# Optimizing an antibody Fv against a Streptomyces cupredoxin domain

The most distinctive residue of this site is an aspartate: a negative charge in a loop, directly beside a phenylalanine. A binder here must satisfy a charge and cover a greasy ring side by side. The target is a cupredoxin domain-containing protein from Streptomyces, and the sequence shown may be one domain of it. Cupredoxins are small proteins best known for carrying electrons on a bound copper ion.

Target sequence: MALGATVALLLATACADGDNEPATSPSPTETGSITMEDFAFSPANPEVRPGEKITVANKDSAPHTVTATEGDAFDTGNISGGDSGTFTAPSQAGRYAFVCTLHPNMTGTLVVR

The binder is an antibody Fv, made of a VH and a VL chain.

Starting design: VH: QVQLVQSGAEVKKPGSSVKVSCKASGGSFSNSFVSWVRQAPGQGLEWMGGILPILGMTNYAQKFQGRVTITADESTSTAYMELSSLRSEDTAVYYCARSPPGRNTGFAIWGQGTMVTVSS VL: DIQMTQSPSTLSASVGDRVTITCRASRDIYGTLAWYQQKPGKAPKLLIYLAKKLQSGVPSRFSGSGSGTEFTLTISSLQPDDFATYYCQQSNDPYPYTFGGGTKVEIK

The two are predicted to dock like this:
């Protein structure tokens, strides 16, 4: 899946201190990760860095995807029950809605900052 | 508390269209998949279609494809269902219903229902 | 489409009885089964979701069980307020979501 890009090269603030990540020590343990359980994403609004590799663990028995809803920004494809997959966060800061294409009520937002 | 309030009962002639509204209050609208479910008198429940408002993503049951249009207006937190080419067998109570935001867990919240009667 | 077969279509029971309603899916739905109660003139009310989880505000005499294609709703001690029609519904395949045909529970 091709990754979409925006023109803006900004580090977006997601919380009180999200805008200064390059100026502070890296969040030491915040490798991006998403858990899929009970037909929901956790966290529902994951915050990640541009270009970060995100690990997705499927704890349900049903297959799930993490699929950007616009453009080709990211798509894990089917992750079988009990398996894990990965995708790469977009290089442009912004908010990227995503869904499980197999279960469209199952939604989240990737916050790239 | 989240509530879904639907528009009032309609009496329609065969061949016409009906548009039923479903206004959400007291909670998130945009990230909740809103479904339309109908029930003919004395019959069971039949899912017609739905929309995820934040994405504009719609799904329709094949039986209604081409006759049903579901839309949402985020600024008013209102979903709409329009059914065209009405027939007498479309006489039913039409419900809007939704699951909790972002989760595929069943329809926790239902509108009060809108009776649509199709008769000559 | 996933067909949902619900049985029985009608049952009669006395207050205090244990009541069991069954629902069979035509293929695996990965536990995405909901149970609803509907009283005449009212919208359905969610009782159980994800086959086994009790919806907030629903009395604990209601429980759900099952996996794969076979599911049950149990009312451990039937109360007068439980006179209603009950529907199961799968949400594994939203094209379309499908409901069982209903089970009318009549209080003797």
């Amino acid at each position: 899946m091709a990754l979409g890009a925006t023109v803006a090269l900004l580090l977006a603030t997601a919380c009180a201190d999200g805008d200064n990540e390059p100026a502070t020590s890296p969040s030491p343990t915040e490798t991006g990760s998403i858990t899929m359980e009970d037909f929901a994403f956790s966290p529902a609004n994951p915050e990640v860095r541009p270009g970060e590799k995100i690990t997705v663990a499927n704890k349900d028995s049903a297959p799930h995807t993490v699929t950007a809803t616009e453009g080709d920004a990211f798509d894990t494809g089917n992750i079988s029950g009990g398996d894990s997959g990965t995708f790469t966060a977009p290089s442009q800061a912004g908010r990227y809605a995503f869904v499980c294409t197999l279960h469209p009520n199952m939604t989240g937002t990737l916050v790239v900052r | 508390q989240v509530q879904l309030v639907q528009s009032g009962a309609e009496v329609k002639k065969p061949g016409s269209s009906v548009k039923v509204s479903c206004k959400a209050s007291g909670g998130s609208f945009s990230n909740s998949f809103v479904s339309w479910v109908r029930q003919a008198p004395g019959q069971g429940l039949e899912w017609m279609g739905g929309i995820l408002p934040i994405l504009g993503m719609t799904n329709y049951a094949q039986k209604f494809q081409g006759r049903v249009t579901i839309t949402a207006d985020e600024s008013t937190s209102t979903a709409y269902m329009e059914l065209s080419s009405l027939r007498s067998e479309d006489t039913a109570v039409y419900y809007c219903a939704r699951s909790p935001p972002g989760r595929n867990t069943g329809f926790a919240i239902w509108g009060q229902g809108t009776m649509v009667t199709v008769s000559s | 489409d996933i067909q949902m077969t619900q049985s029985p279509s009608t049952l009669s029971a006395s207050v205090g009885d244990r009541v069991t309603i069954t629902c069979r899916a035509s293929r695996d739905i990965y536990g995405t089964l909901a149970w609803y109660q509907q009283k005449p003139g009212k919208a359905p009310k969610l009782l159980i979701y994800l086959a086994k989880k009790l919806q907030s505000g629903v009395p604990s005499r209601f429980s759900g069980s099952g996996s794969g294609t076979e599911f049950t709703l149990t009312i451990s001690s039937l109360q007068p307020d439980d006179f209603a029609t009950y529907y199961c519904q799968q949400s594994n395949d939203p094209y379309p979501y499908t409901f069982g045909g209903g089970t009318k529970v009549e209080i003797k």

Residues are numbered sequentially along each chain. The aspartate is Asp38 and its neighbor is Phe39. Around them lie target Ser61 to Pro63, Thr69, Ala97, the loop from Leu102 to Asn105, and Thr107. In the starting design, VL Lys53 forms a salt bridge with Asp38, VH Arg103 hydrogen-bonds to that residue's backbone, and VL Thr32 and Leu50 cover Phe39. Structures and binding changes alike come from a computational model, not from measurement. Each variant below is compared with the baseline, the best design up to that point.

1. Histidine in place of VH Gly102, with isoleucine in place of VL Thr32, is predicted to render the binder much less sticky toward the target. The baseline stays the starting design. Gly102, in CDR-H3, grazes target Phe39, Ala40, Asn105, Met106 and Thr107, while Thr32, in CDR-L1, rests on Phe39. With both substitutions the model finds no trustworthy placement for either residue. Histidine is far larger than glycine and may not fit so close to the target, but the two changes cannot be separated.

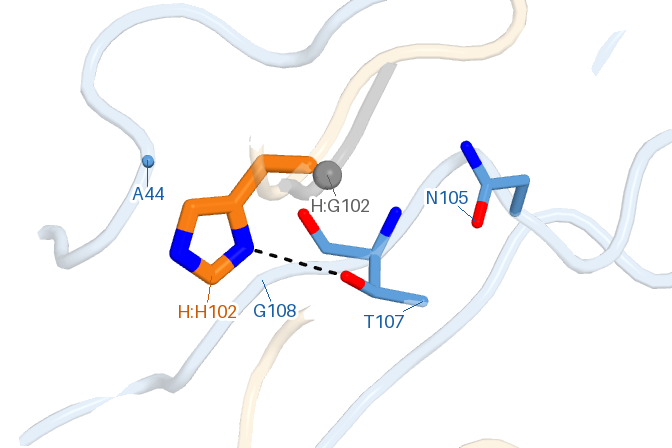
Histidine in place of VH Gly102, near target Ala44, Asn105, Thr107 and Gly108; the old side chain is gray, the new one orange and the target's residues blue. These views use one predicted model apiece and draw its polar contacts as dashes; a bond that most other predictions lack is treated as absent in the text.

2. The effect of leucine in place of VH Phe33, with alanine in place of VH Thr58, on binding is predicted to be favorable. This variant becomes the baseline. Position 33, in CDR-H1, sits against target Asn105 before and after. Position 58, in CDR-H2, has no steady contact either way. VL Tyr95 now also reaches target Pro104. Leucine perhaps keeps the useful contact with less bulk, though the pair leaves open which substitution matters.

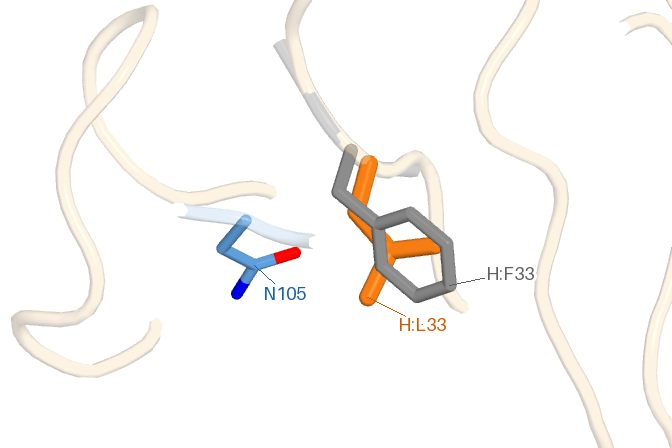
Leucine in place of VH Phe33, beside target Asn105.

3. With arginine in place of VH Asn31 and phenylalanine in place of VH Leu55, the binder is predicted to hold the target less firmly. The baseline is unchanged. Asn31, in CDR-H1, only brushes target Thr107; Arg31 makes a hydrogen bond to it through its own backbone. At position 55, in CDR-H2, both side chains lie on Thr69. Elsewhere, VH Arg103 gains a hydrogen bond to the backbone of Asp38, while VH Asn104 loses one to Asn105. One possible cost is that the new arginine's charge finds no acidic partner among its contacts.

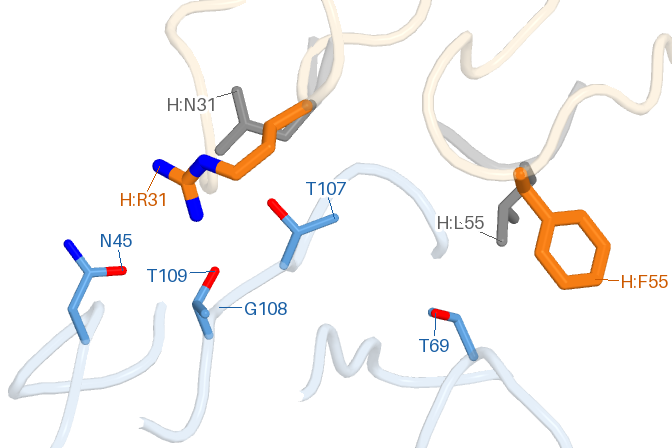
Arginine in place of VH Asn31 and phenylalanine in place of VH Leu55, near target Asn45, Thr69, Thr107, Gly108 and Thr109.

4. When proline in place of VH Asn104 and phenylalanine in place of VL Asn92 are introduced into the baseline, binding is predicted to weaken greatly. Neither is carried forward. Asn104, in CDR-H3, pairs backbone to backbone with target Phe39, covers it, and hydrogen-bonds to Asn105. Asn92, in CDR-L3, hydrogen-bonds to target His103. The model cannot place the new residues with confidence. Neither newcomer has a side chain able to hydrogen-bond, which may be part of the loss; the shares of the two are unknown.

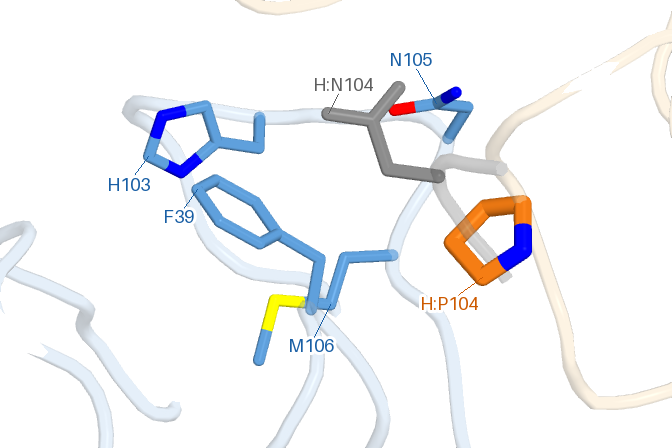
Proline in place of VH Asn104, near target Phe39, His103, Asn105 and Met106.

5. Arginine in place of VH Pro100 is predicted to render the binder stickier toward the target, and it joins the baseline. This CDR-H3 position has no steady target contact before or after. The changes lie elsewhere: VH Ile54 settles on target Ala97 and Arg103 hydrogen-bonds to the backbone of Asp38, while Asn104 gives up its hydrogen bond and packing with Asn105. These mixed shifts do not clearly explain the gain.

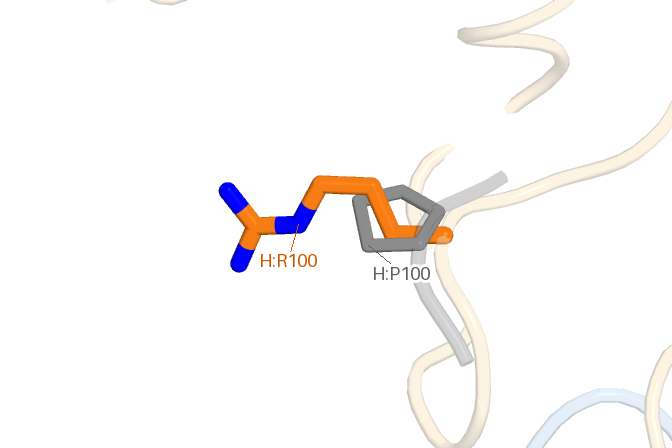
Arginine in place of VH Pro100, with no target residue close enough to be drawn.

6. The effect of leucine in place of VH Asn31 on binding is predicted to be favorable, and the substitution enters the baseline. In the current design Asn31 touches target Thr107 and hydrogen-bonds to it through its backbone. Leu31 keeps both interactions and adds contact with Ala97, while VH Ile54 moves from Ala97 to Thr69. A nonpolar side chain probably suits the alanine better than a polar amide does.

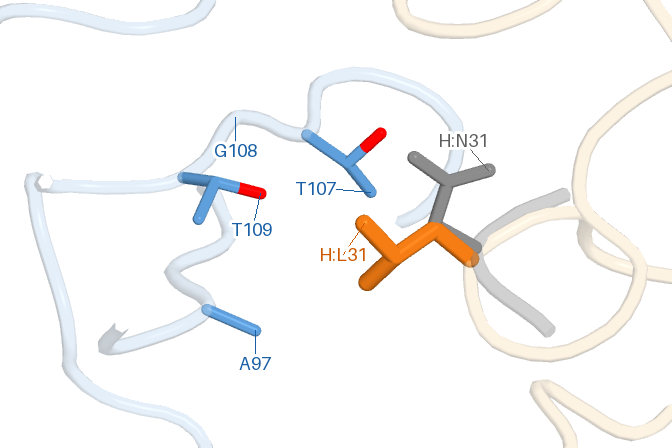
Leucine in place of VH Asn31, near target Ala97, Thr107, Gly108 and Thr109.

7. With isoleucine in place of VH Leu52, the binder is predicted to hold the target less firmly, so the baseline stands. Leu52, in CDR-H2, lightly touches target Val99 and Pro104; Ile52 touches only Pro104, and nearby Ile54 loses its contact with Thr69. The two side chains are equal in size and both nonpolar, so the difference in branching may be what matters.

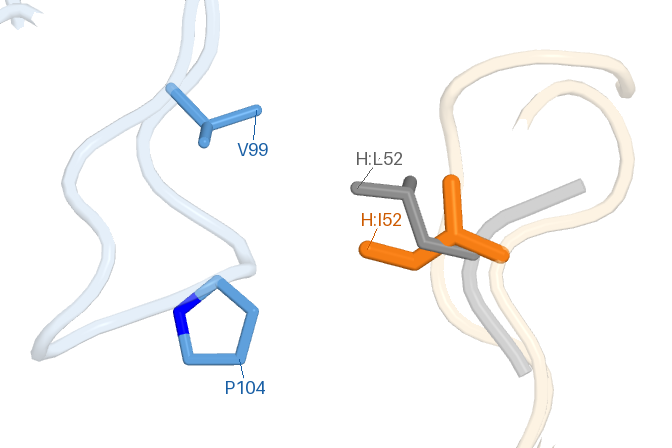
Isoleucine in place of VH Leu52, near target Val99 and Pro104.

8. When phenylalanine is introduced into the baseline in place of both VH Leu31 and VH Asn104, binding is predicted to weaken greatly, and the variant is dropped. Phe31 still covers target Ala97 and Thr107 but loses the backbone hydrogen bond to Thr107. Phe104 leaves target Phe39, giving up the backbone pairing there, and lies on Asn105 instead. VL Asn92 and Tyr97 also lose side-chain hydrogen bonds to His103 and Asn105. The added bulk may push the loops out of place, but the blame cannot be divided.

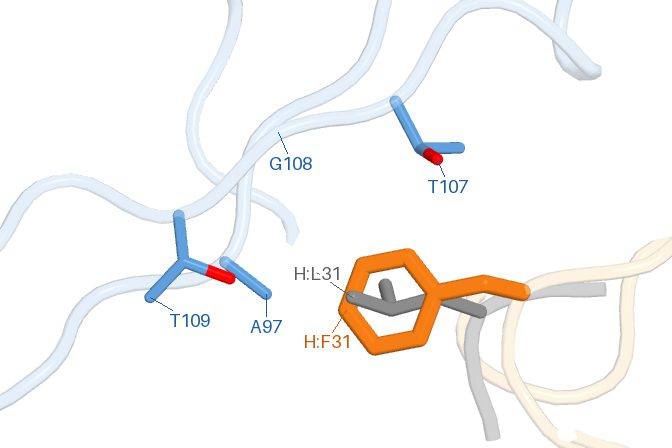
Phenylalanine in place of VH Leu31, near target Ala97, Thr107, Gly108 and Thr109.

9. Threonine in place of VL Asn92 is predicted to render the binder much less sticky toward the target, and the baseline keeps its asparagine. The Asn92 side chain hydrogen-bonds to target His103; with Thr92 only the backbone does. VH Ser99 and VL Tyr97 also lose contacts with Asn105. Threonine is polar too, but its side chain is shorter and has no amide, so it may not reach the histidine.

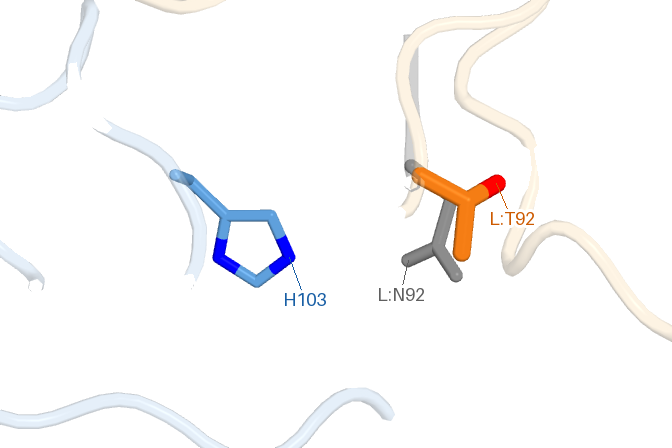
Threonine in place of VL Asn92, beside target His103.

10. The effect of valine in place of VL Thr32 on binding is predicted to be detrimental, so threonine remains. Both side chains rest on target Phe39, and VH Asn104 even gains packing and a hydrogen bond with Asn105. Valine is close to threonine in size but lacks the hydroxyl. Losing that polarity may matter, although the contacts do not show what the hydroxyl does.

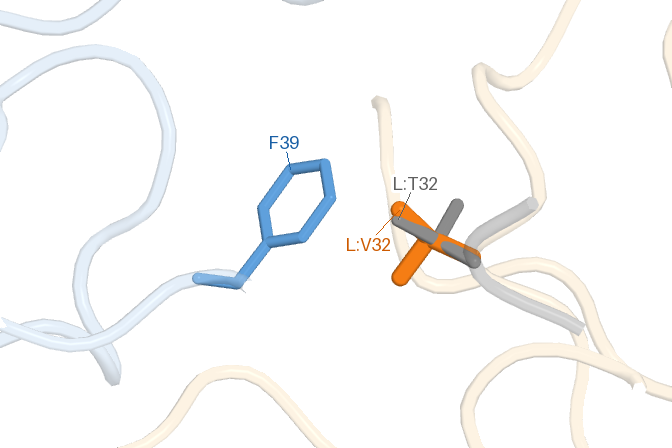
Valine in place of VL Thr32, beside target Phe39.

11. With glutamine in place of VH Asn104, the binder is predicted to hold the target less firmly, and the baseline does not change. Gln104 keeps the backbone pairing and the packing with target Phe39. It also adds contact with His103 and Asn105, and hydrogen bonds to both the side chain and the backbone of Asn105. More contacts accompany a worse prediction, so the contacts do not explain it; the longer side chain may carry a cost they miss.

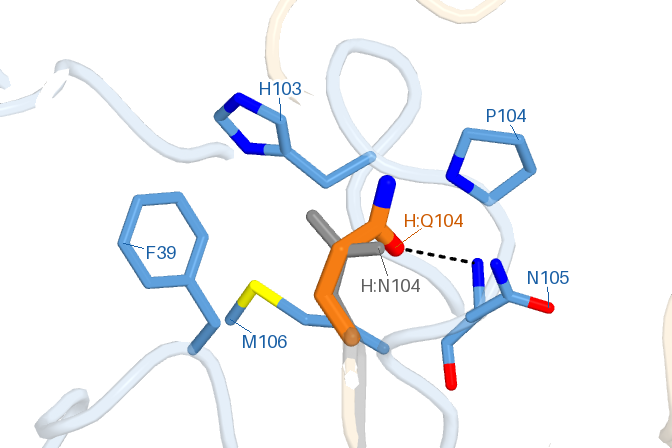
Glutamine in place of VH Asn104, near target Phe39, His103, Pro104, Asn105 and Met106.

12. When leucine in place of VH Ile54 is introduced into the baseline, binding is predicted to weaken, and isoleucine stays. Ile54, in CDR-H2, lies on target Thr69; Leu54 has no steady contact. VH Leu31 and Leu33 also lose their packing on Thr107 and Asn105. Size and polarity barely change, so side-chain shape is again the likeliest difference.

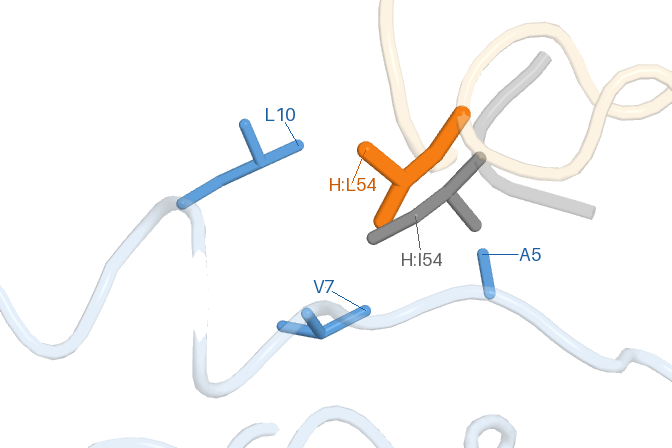
Leucine in place of VH Ile54, with the old binder laid onto the new pose, near target Ala5, Val7 and Leu10.

13. Lysine in place of VH Asn104, with leucine in place of VL Pro94, is predicted to render the binder much less sticky toward the target. The baseline holds. Lys104 loses everything Asn104 had on target Phe39 and merely grazes Asp38. Leu94, in CDR-L3, keeps Pro104 and adds Leu102. Arg103 and VL Asn92 lose their side-chain hydrogen bonds to the Asp38 backbone and His103. Opposite charges attract, but any pull toward Asp38 apparently does not make up for these losses. The two substitutions remain unseparated.

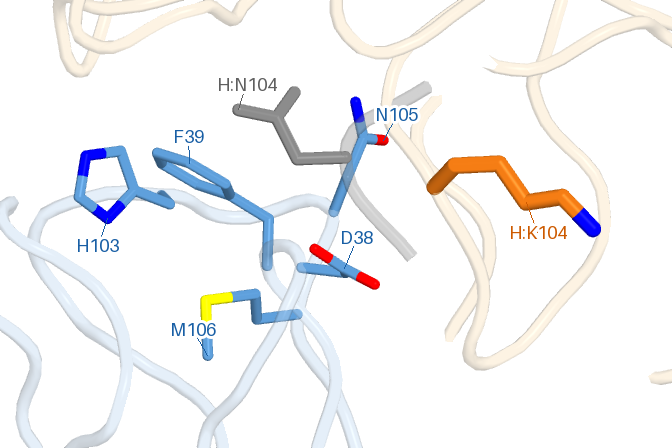
Lysine in place of VH Asn104, near target Asp38, Phe39, His103, Asn105 and Met106.

14. The effect of phenylalanine in place of VL Leu50 on binding is predicted to be detrimental, and leucine is retained. In CDR-L2, both side chains cover target Asp38 and Phe39. VH Asn104 gains contact with Asn105, but VL Lys53 no longer packs against Asp38. The larger ring may crowd that lysine.

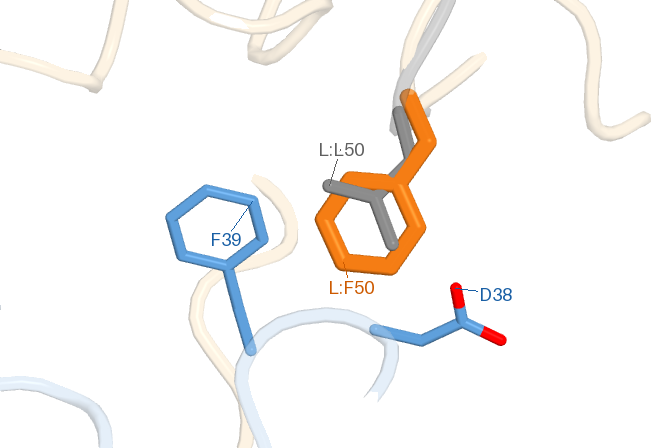
Phenylalanine in place of VL Leu50, near target Asp38 and Phe39.

15. With alanine in place of VH Leu33, the binder is predicted to hold the target less firmly, so leucine stays. Leu33 packs against target Asn105, whereas Ala33 only skims it. Alanine is probably too small to fill the space.

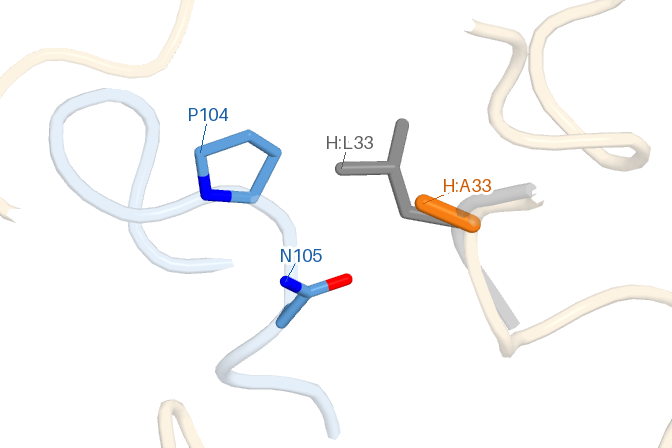
Alanine in place of VH Leu33, near target Pro104 and Asn105.

The best design is therefore the baseline reached with Leu31, and it is predicted to bind far better than the start. It carries four substitutions, all in VH: Leu31, Leu33, Ala58 and Arg100.

Final design: VH: QVQLVQSGAEVKKPGSSVKVSCKASGGSFSLSLVSWVRQAPGQGLEWMGGILPILGMANYAQKFQGRVTITADESTSTAYMELSSLRSEDTAVYYCARSRPGRNTGFAIWGQGTMVTVSS VL: DIQMTQSPSTLSASVGDRVTITCRASRDIYGTLAWYQQKPGKAPKLLIYLAKKLQSGVPSRFSGSGSGTEFTLTISSLQPDDFATYYCQQSNDPYPYTFGGGTKVEIK

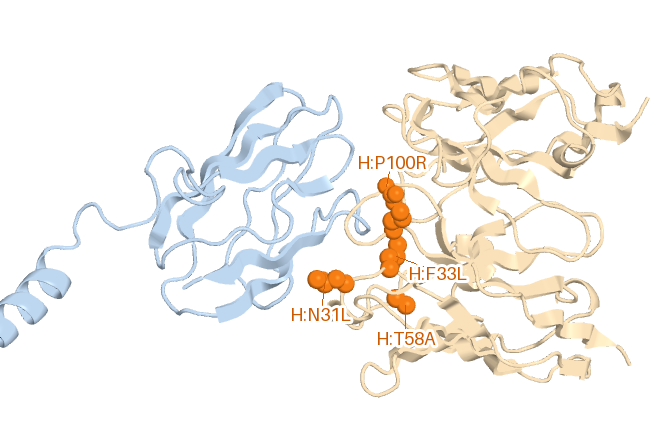
The whole final complex, with the target pale blue, the binder pale orange and the side chains that differ from the start shown as orange spheres.

What this target wants from a binder

The predictions favor a nonpolar VH patch whose side chains fit closely. Leucine suits position 31, against Ala97 and Thr107. Position 33 favors leucine over alanine, and probably over phenylalanine, which was replaced only alongside another change. Position 52 favors leucine over isoleucine, and position 54 the reverse. Around Phe39, the predictions favor keeping VH Asn104, VL Thr32 and VL Leu50. Every variant that replaces Asn104 is predicted to be worse, though only glutamine was tried alone. VL Asn92 should keep its side-chain amide for His103. For Asp38, the modelled partners are VL Lys53 and VH Arg103, neither of which was varied. Arginine at VH 100 is predicted to help, for reasons the contacts do not reveal. What to avoid is added bulk beside Phe39, loss of the side-chain hydrogen bond to His103, and the assumption that more contacts mean a better predicted binder.